Engineer: The binder covers a surface made of the target's N-terminal stretch, part of a sheet, and a helix with its flanking loops. The target is a cysteinyl-tRNA ligase anticodon binding domain-containing protein from Kribbella.

Its sequence is: MTVPRVKVAVAFLDGKEIVLQDATSRELARERHDQLKSEAKRIPAAFRAHGYPWSDSGDPHESEFRRWVEGDPDLSPAANALLRARSKAFDQGDKGKADLRELRTDLSNLGYSVKDKDKKQYWRATT

The starting 64-residue minibinder is: MSELMVRRFPYPDGSVLLILIGVPDPEDEPEEDAADRSLLLVGRVPASEVDRVIREFIEEVRRQ

Predicted structure:
């Protein structure tokens, strides 16, 4: 996915994925990069050399994530349904991976970012 | 186009992670730095598509 420089507020590694965020903290891109440590250092240097902000401490919004529990009253019924569907997709292993990506995009369109850790889901608002 | 950065990371599954940064030629009457007009591509594509993706990115940078 091609993005103009002015839209990129920050870039970082989230586990084995390169993530780009815009000024509203929404994801512009997320791509798997599972290369070894030596190549991972070259990526931040390339971003910085061309004026793209890179966060060495990861997601600047990390502290905003809350663990999702079923029926969270701070989420719309649609957002809860999407997170429930994601929970079921985790149980499908490799077969559920495409659904996990698609449902992440659906949540982003509703104004929520999600983080997955040990098959648990965490969420934050992006607006 | 005044600059093109290309990083390729091939993977055993036949895909390649591309990181591309392109800096367009300066405008005759620039209102912003050329670096602020740069484009970034981060994408994982089949190895057979790499040359096409790079060419299309270069064309997009040149349209800036």

How do they meet?

Analyst: The binder's first two strands lie against the target's helix and nearby loops, while its third pairs with the N-terminal stretch. All structures and binding changes here are computed predictions, not laboratory measurements.

Engineer: Each round builds on the best design so far, the baseline. The first substitutes E to S at position 3, I to T at position 21 and R to K at position 44, one per strand. Binder E3 hydrogen-bonds to target H50, I21 packs against H50 and Y52, and R44 forms a salt bridge with D34. Does the variant bind more tightly?

Analyst: No, predicted binding is far weaker, and no reliable pose emerges. The responsible substitution can't be singled out.

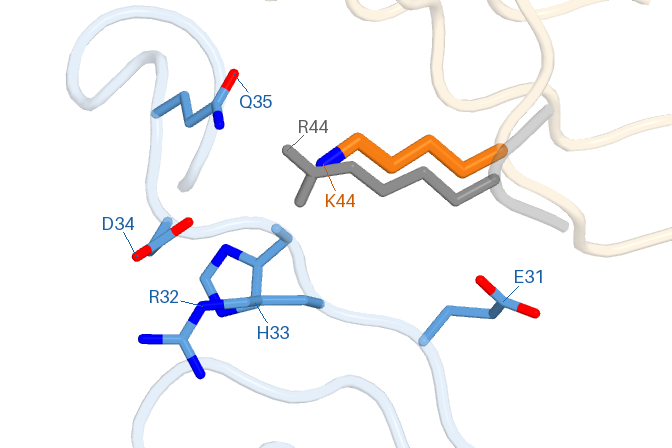
R to K at position 44 near target R32 and D34, with the old side chain gray, the new orange and target residues blue. The close-ups each come from a single predicted structure, whose polar contacts are dashed; the text follows the consensus of the predictions, so the two can differ.

Engineer: Say what Y to N at position 11 does. This first-strand tyrosine packs and hydrogen-bonds along target H33, D34 and Q35.

Analyst: It tightens the predicted interaction and joins the baseline. Asparagine hydrogen-bonds to target Q35 and the D34 backbone, suggesting that this polar edge doesn't need a ring.

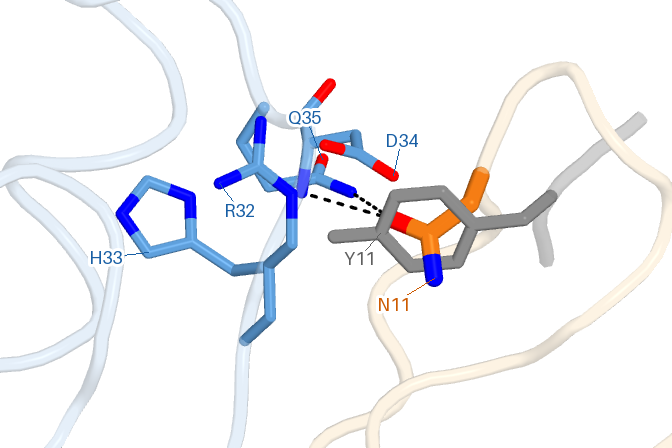
Y to N at position 11, beside target H33, D34 and Q35.

Engineer: Next come F to E at position 9, A to G at loop position 35 and E to F at helix position 60. Binder F9 contacts target Q35, R42 and I43, A35 grazes R5 and H50, and E60 hydrogen-bonds to T2. How is the bound state affected?

Analyst: It is predicted to be greatly destabilised. The hydrogen bond to target T2 goes, and the new glutamate sits near target E39. Repulsion may contribute, though the effects aren't separated.

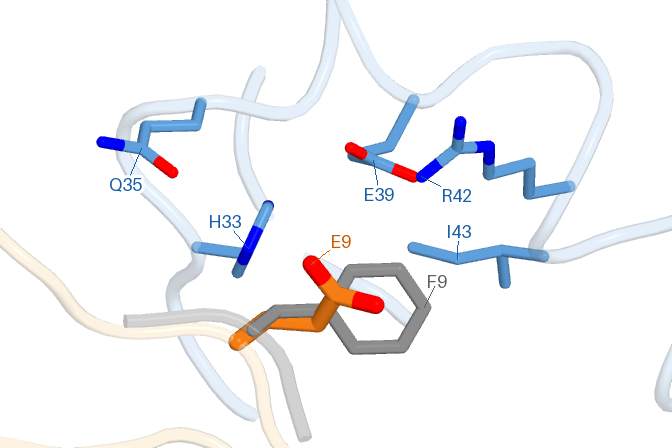
F to E at position 9, near target E39 and I43.

Engineer: Could R to F at position 7 cost some grip? This first-strand arginine only brushes target A46.

Analyst: No, the modelled grip tightens, and the substitution is kept. Phenylalanine lies against target R42, I43 and A46. It probably covers nonpolar helix surface while removing a positive charge near the target's arginine.

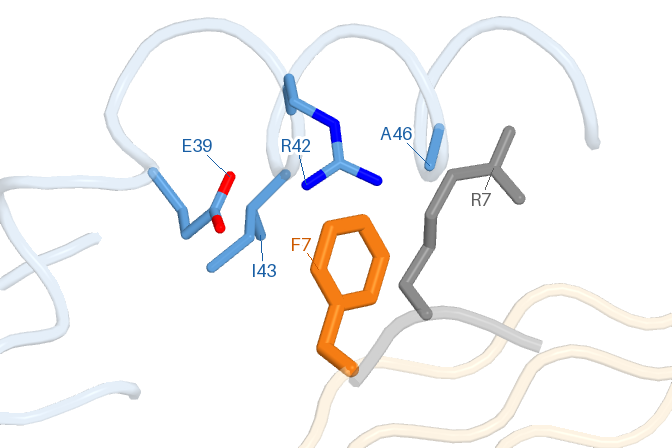
R to F at position 7, with target R42, I43 and A46.

Engineer: Is F to H at position 9 an improvement or a liability? The ring now touches target H33, Q35, L36, E39 and I43.

Analyst: It's a large predicted liability. Histidine keeps only target L36 and E39, and nearby hydrogen bonds to target H33 disappear. A smaller, more polar ring seems to fill this site poorly.

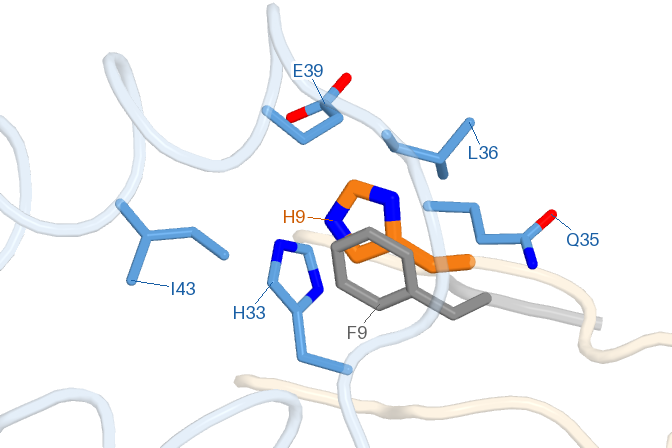
F to H at position 9, among target H33, L36 and E39.

Engineer: Does V to I at position 42 give tighter binding? This third-strand valine contacts target L20, A29 and E31, and pairs with the M1 backbone.

Analyst: No, predicted binding is essentially unchanged, so valine stays. Isoleucine retains the backbone bond and touches target I18 and E31, apparently an even trade.

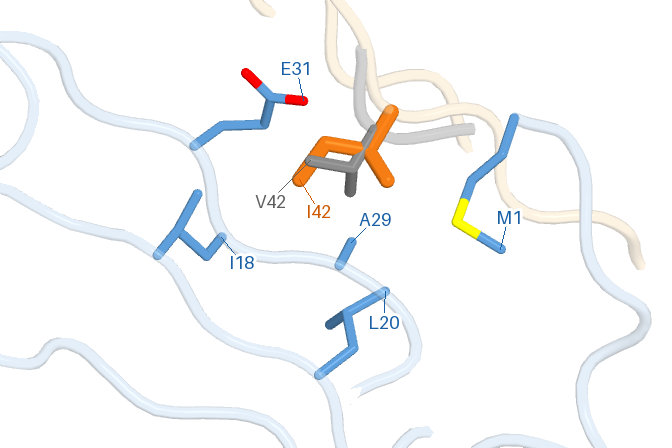
V to I at position 42, near target I18, L20 and E31.

Engineer: Take F to L at position 7, L to P at position 39 and R to K at position 44. Binder F7 covers target R42, I43 and A46, L39 meets T2 and P4, and R44 now sits near R101. What happens to the interaction?

Analyst: It loosens sharply in the prediction. Leucine loses target A46, proline loses T2 and P4, and lysine remains near R101. Proline may distort the third strand, but its effect isn't isolated.

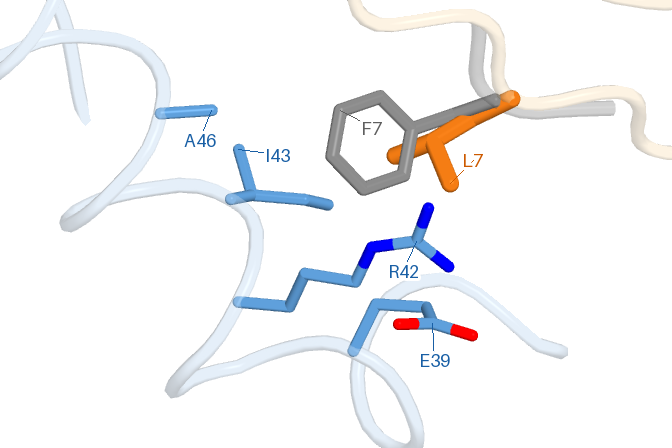
F to L at position 7, beside target R42, I43 and A46.

Engineer: How would you characterise the bound state with F to Y at position 7, F to M at position 9 and L to F at position 41? Both original rings rest on the target's helix, while the leucine skims target M1 and T2.

Analyst: It is destabilised in the model. Tyrosine hydrogen-bonds to target H50, methionine meets Q35, R42 and I43, and phenylalanine touches M1. Hydrogen bonds to target H33 vanish, so the first strand may be less well seated.

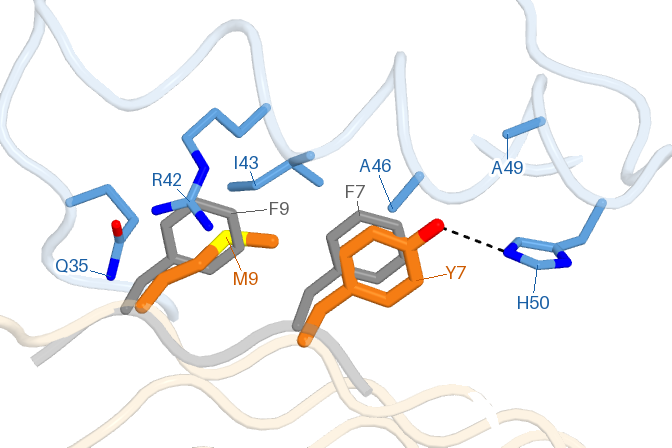
F to M at position 9 and F to Y at position 7 near target I43 and H50, with the old binder laid onto the new pose.

Engineer: Could L to Q at position 40 cost grip? This third-strand leucine pairs with the target's V3 backbone and nestles among V3, L20, F47 and Y52.

Analyst: Yes, the predicted grip loosens greatly, with no dependable placement of the binder. Burying a polar amide among those nonpolar groups is probably costly.

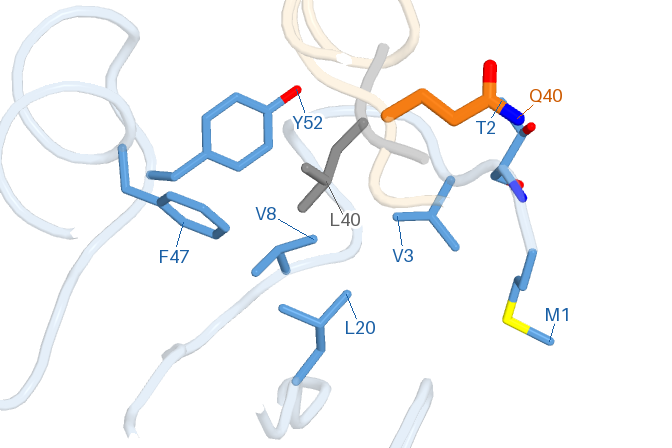
L to Q at position 40, laid onto the earlier design's pose near target V3, L20, F47 and Y52.

Engineer: Consider M to T at position 5, V to S at position 23 and L to A at position 40. The first two, on neighbouring strands, touch target H50, and the leucine occupies that nonpolar pocket. Improvement or liability?

Analyst: Predicted binding improves, and all three enter the baseline. Threonine and serine both hydrogen-bond to target H50, while alanine keeps the backbone bonds to V3 and Y52. The new bonds may outweigh the lost pocket packing, but credit belongs to the set.

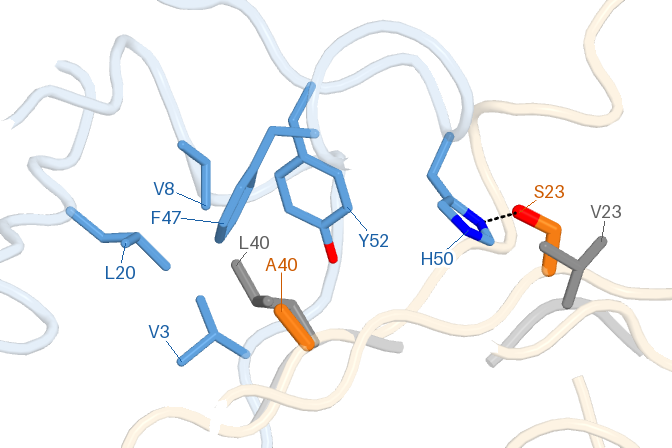
L to A at position 40 and V to S at position 23, with target V3, H50 and Y52.

Engineer: Does F to I at position 57 tighten binding? This ring on the binder's helix rests against target T2.

Analyst: No, computed binding is much weaker. Isoleucine still touches target T2, but binder E60 loses that residue, and binder D36 loses target V6. The larger ring may help position the binder's helix.

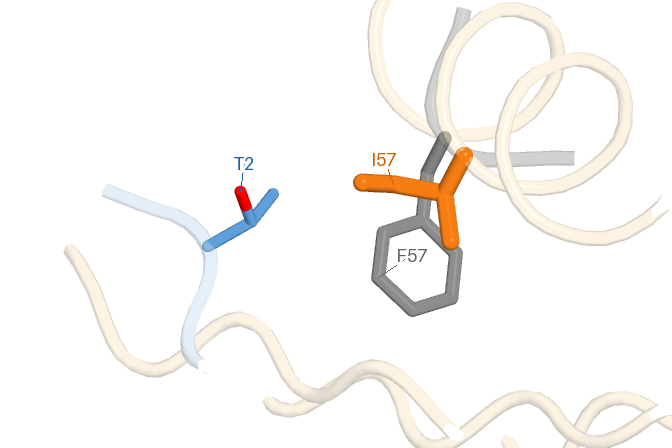
F to I at position 57, beside target T2.

Engineer: Say what V to A at position 42 does. The valine lies against target L20, A29 and E31.

Analyst: It loosens the predicted interaction. Alanine makes only glancing contacts. Since isoleucine is tolerated, the position seems to need enough bulk to reach the target's sheet.

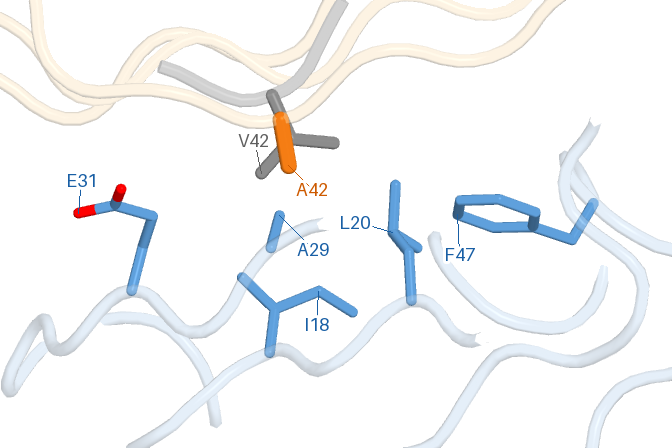
V to A at position 42, near target L20, A29 and E31.

Engineer: Now take N to Y at position 11, I to L at position 21 and S to A at loop position 38. Binder N11 hydrogen-bonds to target H33, I21 contacts A46, F47, H50 and Y52, and S38 bonds to R5, H50 and Y52. What is the impact on the bound state?

Analyst: It is predicted to be about unaltered, so the baseline stands. Tyrosine bonds to the target's R32 backbone, leucine keeps the same partners, and alanine retains only R5. Gains and losses may cancel, or asparagine's earlier advantage may depend on its surroundings.

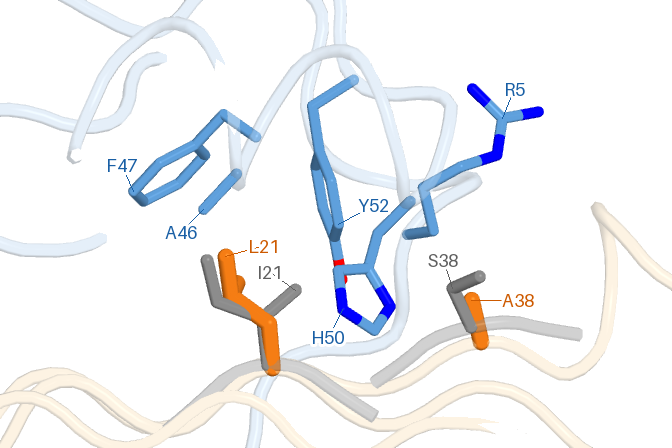
I to L at position 21 and S to A at position 38, with target R5, H50 and Y52.

Engineer: Could L to H at position 4, F to D at position 7 and A to Y at position 40 cost grip? Binder L4 hardly reaches target H50, F7 covers E39, R42, I43 and A46, and A40 bonds to V3 and Y52.

Analyst: Yes, the expected grip is far looser, and the pose is uncertain. Aspartate near target E39 and a bulky tyrosine in the pocket are both plausible causes.

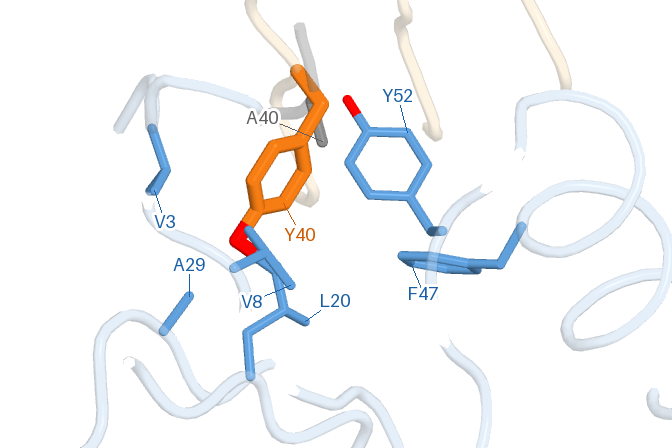
A to Y at position 40, among target V3, L20 and Y52.

Engineer: Does A to W at position 40 alone help or hurt? The alanine sits against target Y52 and pairs with V3.

Analyst: It's a severe liability in the prediction. Tryptophan reaches further, to target V8, L20, L28 and A29, but the backbone bond to V3 goes, as does that between binder S38 and target R5. Its bulk probably pries the paired backbones apart.

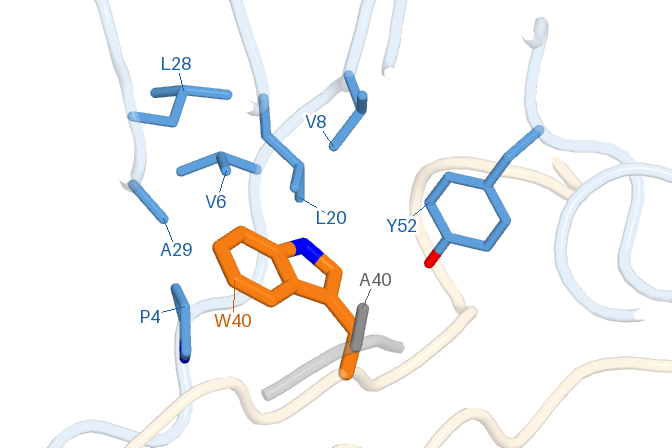
A to W at position 40, with target V8, L20, L28 and A29.

Engineer: Does E to T at position 3 bind more tightly? The glutamate now just grazes target H50.

Analyst: No, predicted binding is much the same, and glutamate stays. Threonine is equally peripheral, which likely explains the indifference.

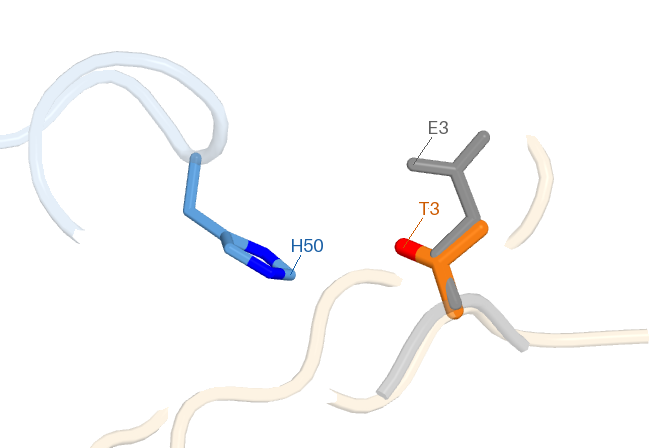
E to T at position 3, near target H50.

Engineer: What does R to P at position 44 do to the interaction? The arginine touches target E31, bonds to the R32 backbone and lies near R101.

Analyst: It loosens the modelled interaction greatly. Proline makes no lasting contact, and binder S38 loses its backbone bond to target R5. Lacking an amide hydrogen, proline may disturb the whole strand.

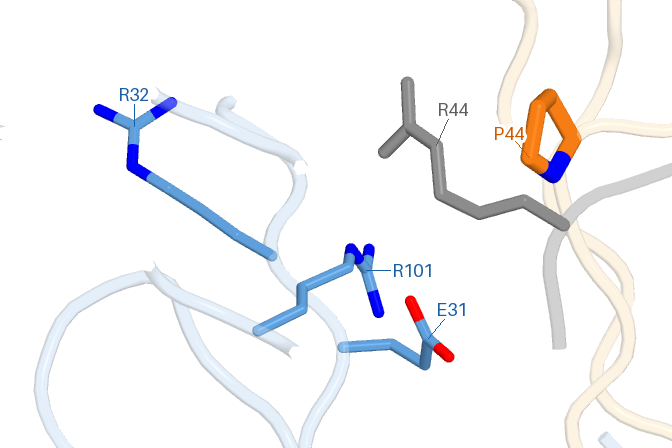
R to P at position 44, beside target E31, R32 and R101.

Engineer: Which design comes out best?

Analyst: The baseline from round ten, predicted to bind far better than the start. It carries T5, F7, N11, S23 and A40.

Its sequence is: MSELTVFRFPNPDGSVLLILIGSPDPEDEPEEDAADRSLALVGRVPASEVDRVIREFIEEVRRQ

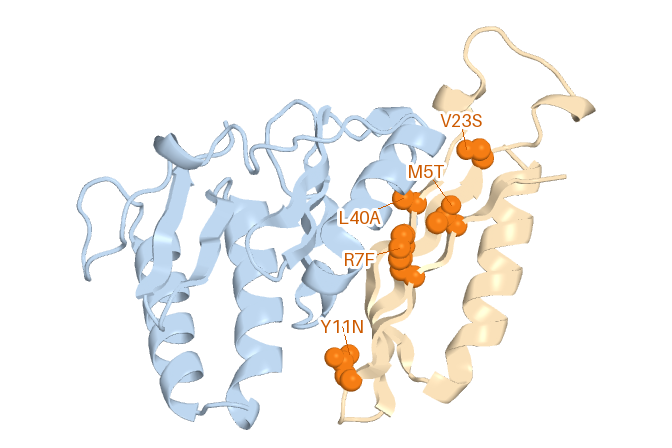
The final complex, with the target pale blue, the binder pale orange and side chains that differ from the start as orange spheres.

Engineer: What does this target want from a binder?

Analyst: The predictions favor phenylalanines at binder positions 7 and 9 against the target's helix, with aliphatic residues at 19 and 21 beside target F47. Asparagine suits position 11, though tyrosine can serve in combination. Small hydroxyl side chains at 5 and 23, facing target H50, are favored as a set with alanine at 40.

They also favor intact backbone pairing from binder positions 38 and 40 to target R5 and V3, alongside alanine or leucine at 40, valine or isoleucine at 42, arginine at 44 and phenylalanine at 57. They argue against histidine at 9, glutamine or large aromatics at 40, smaller side chains at 42 or 57, and proline in the third strand.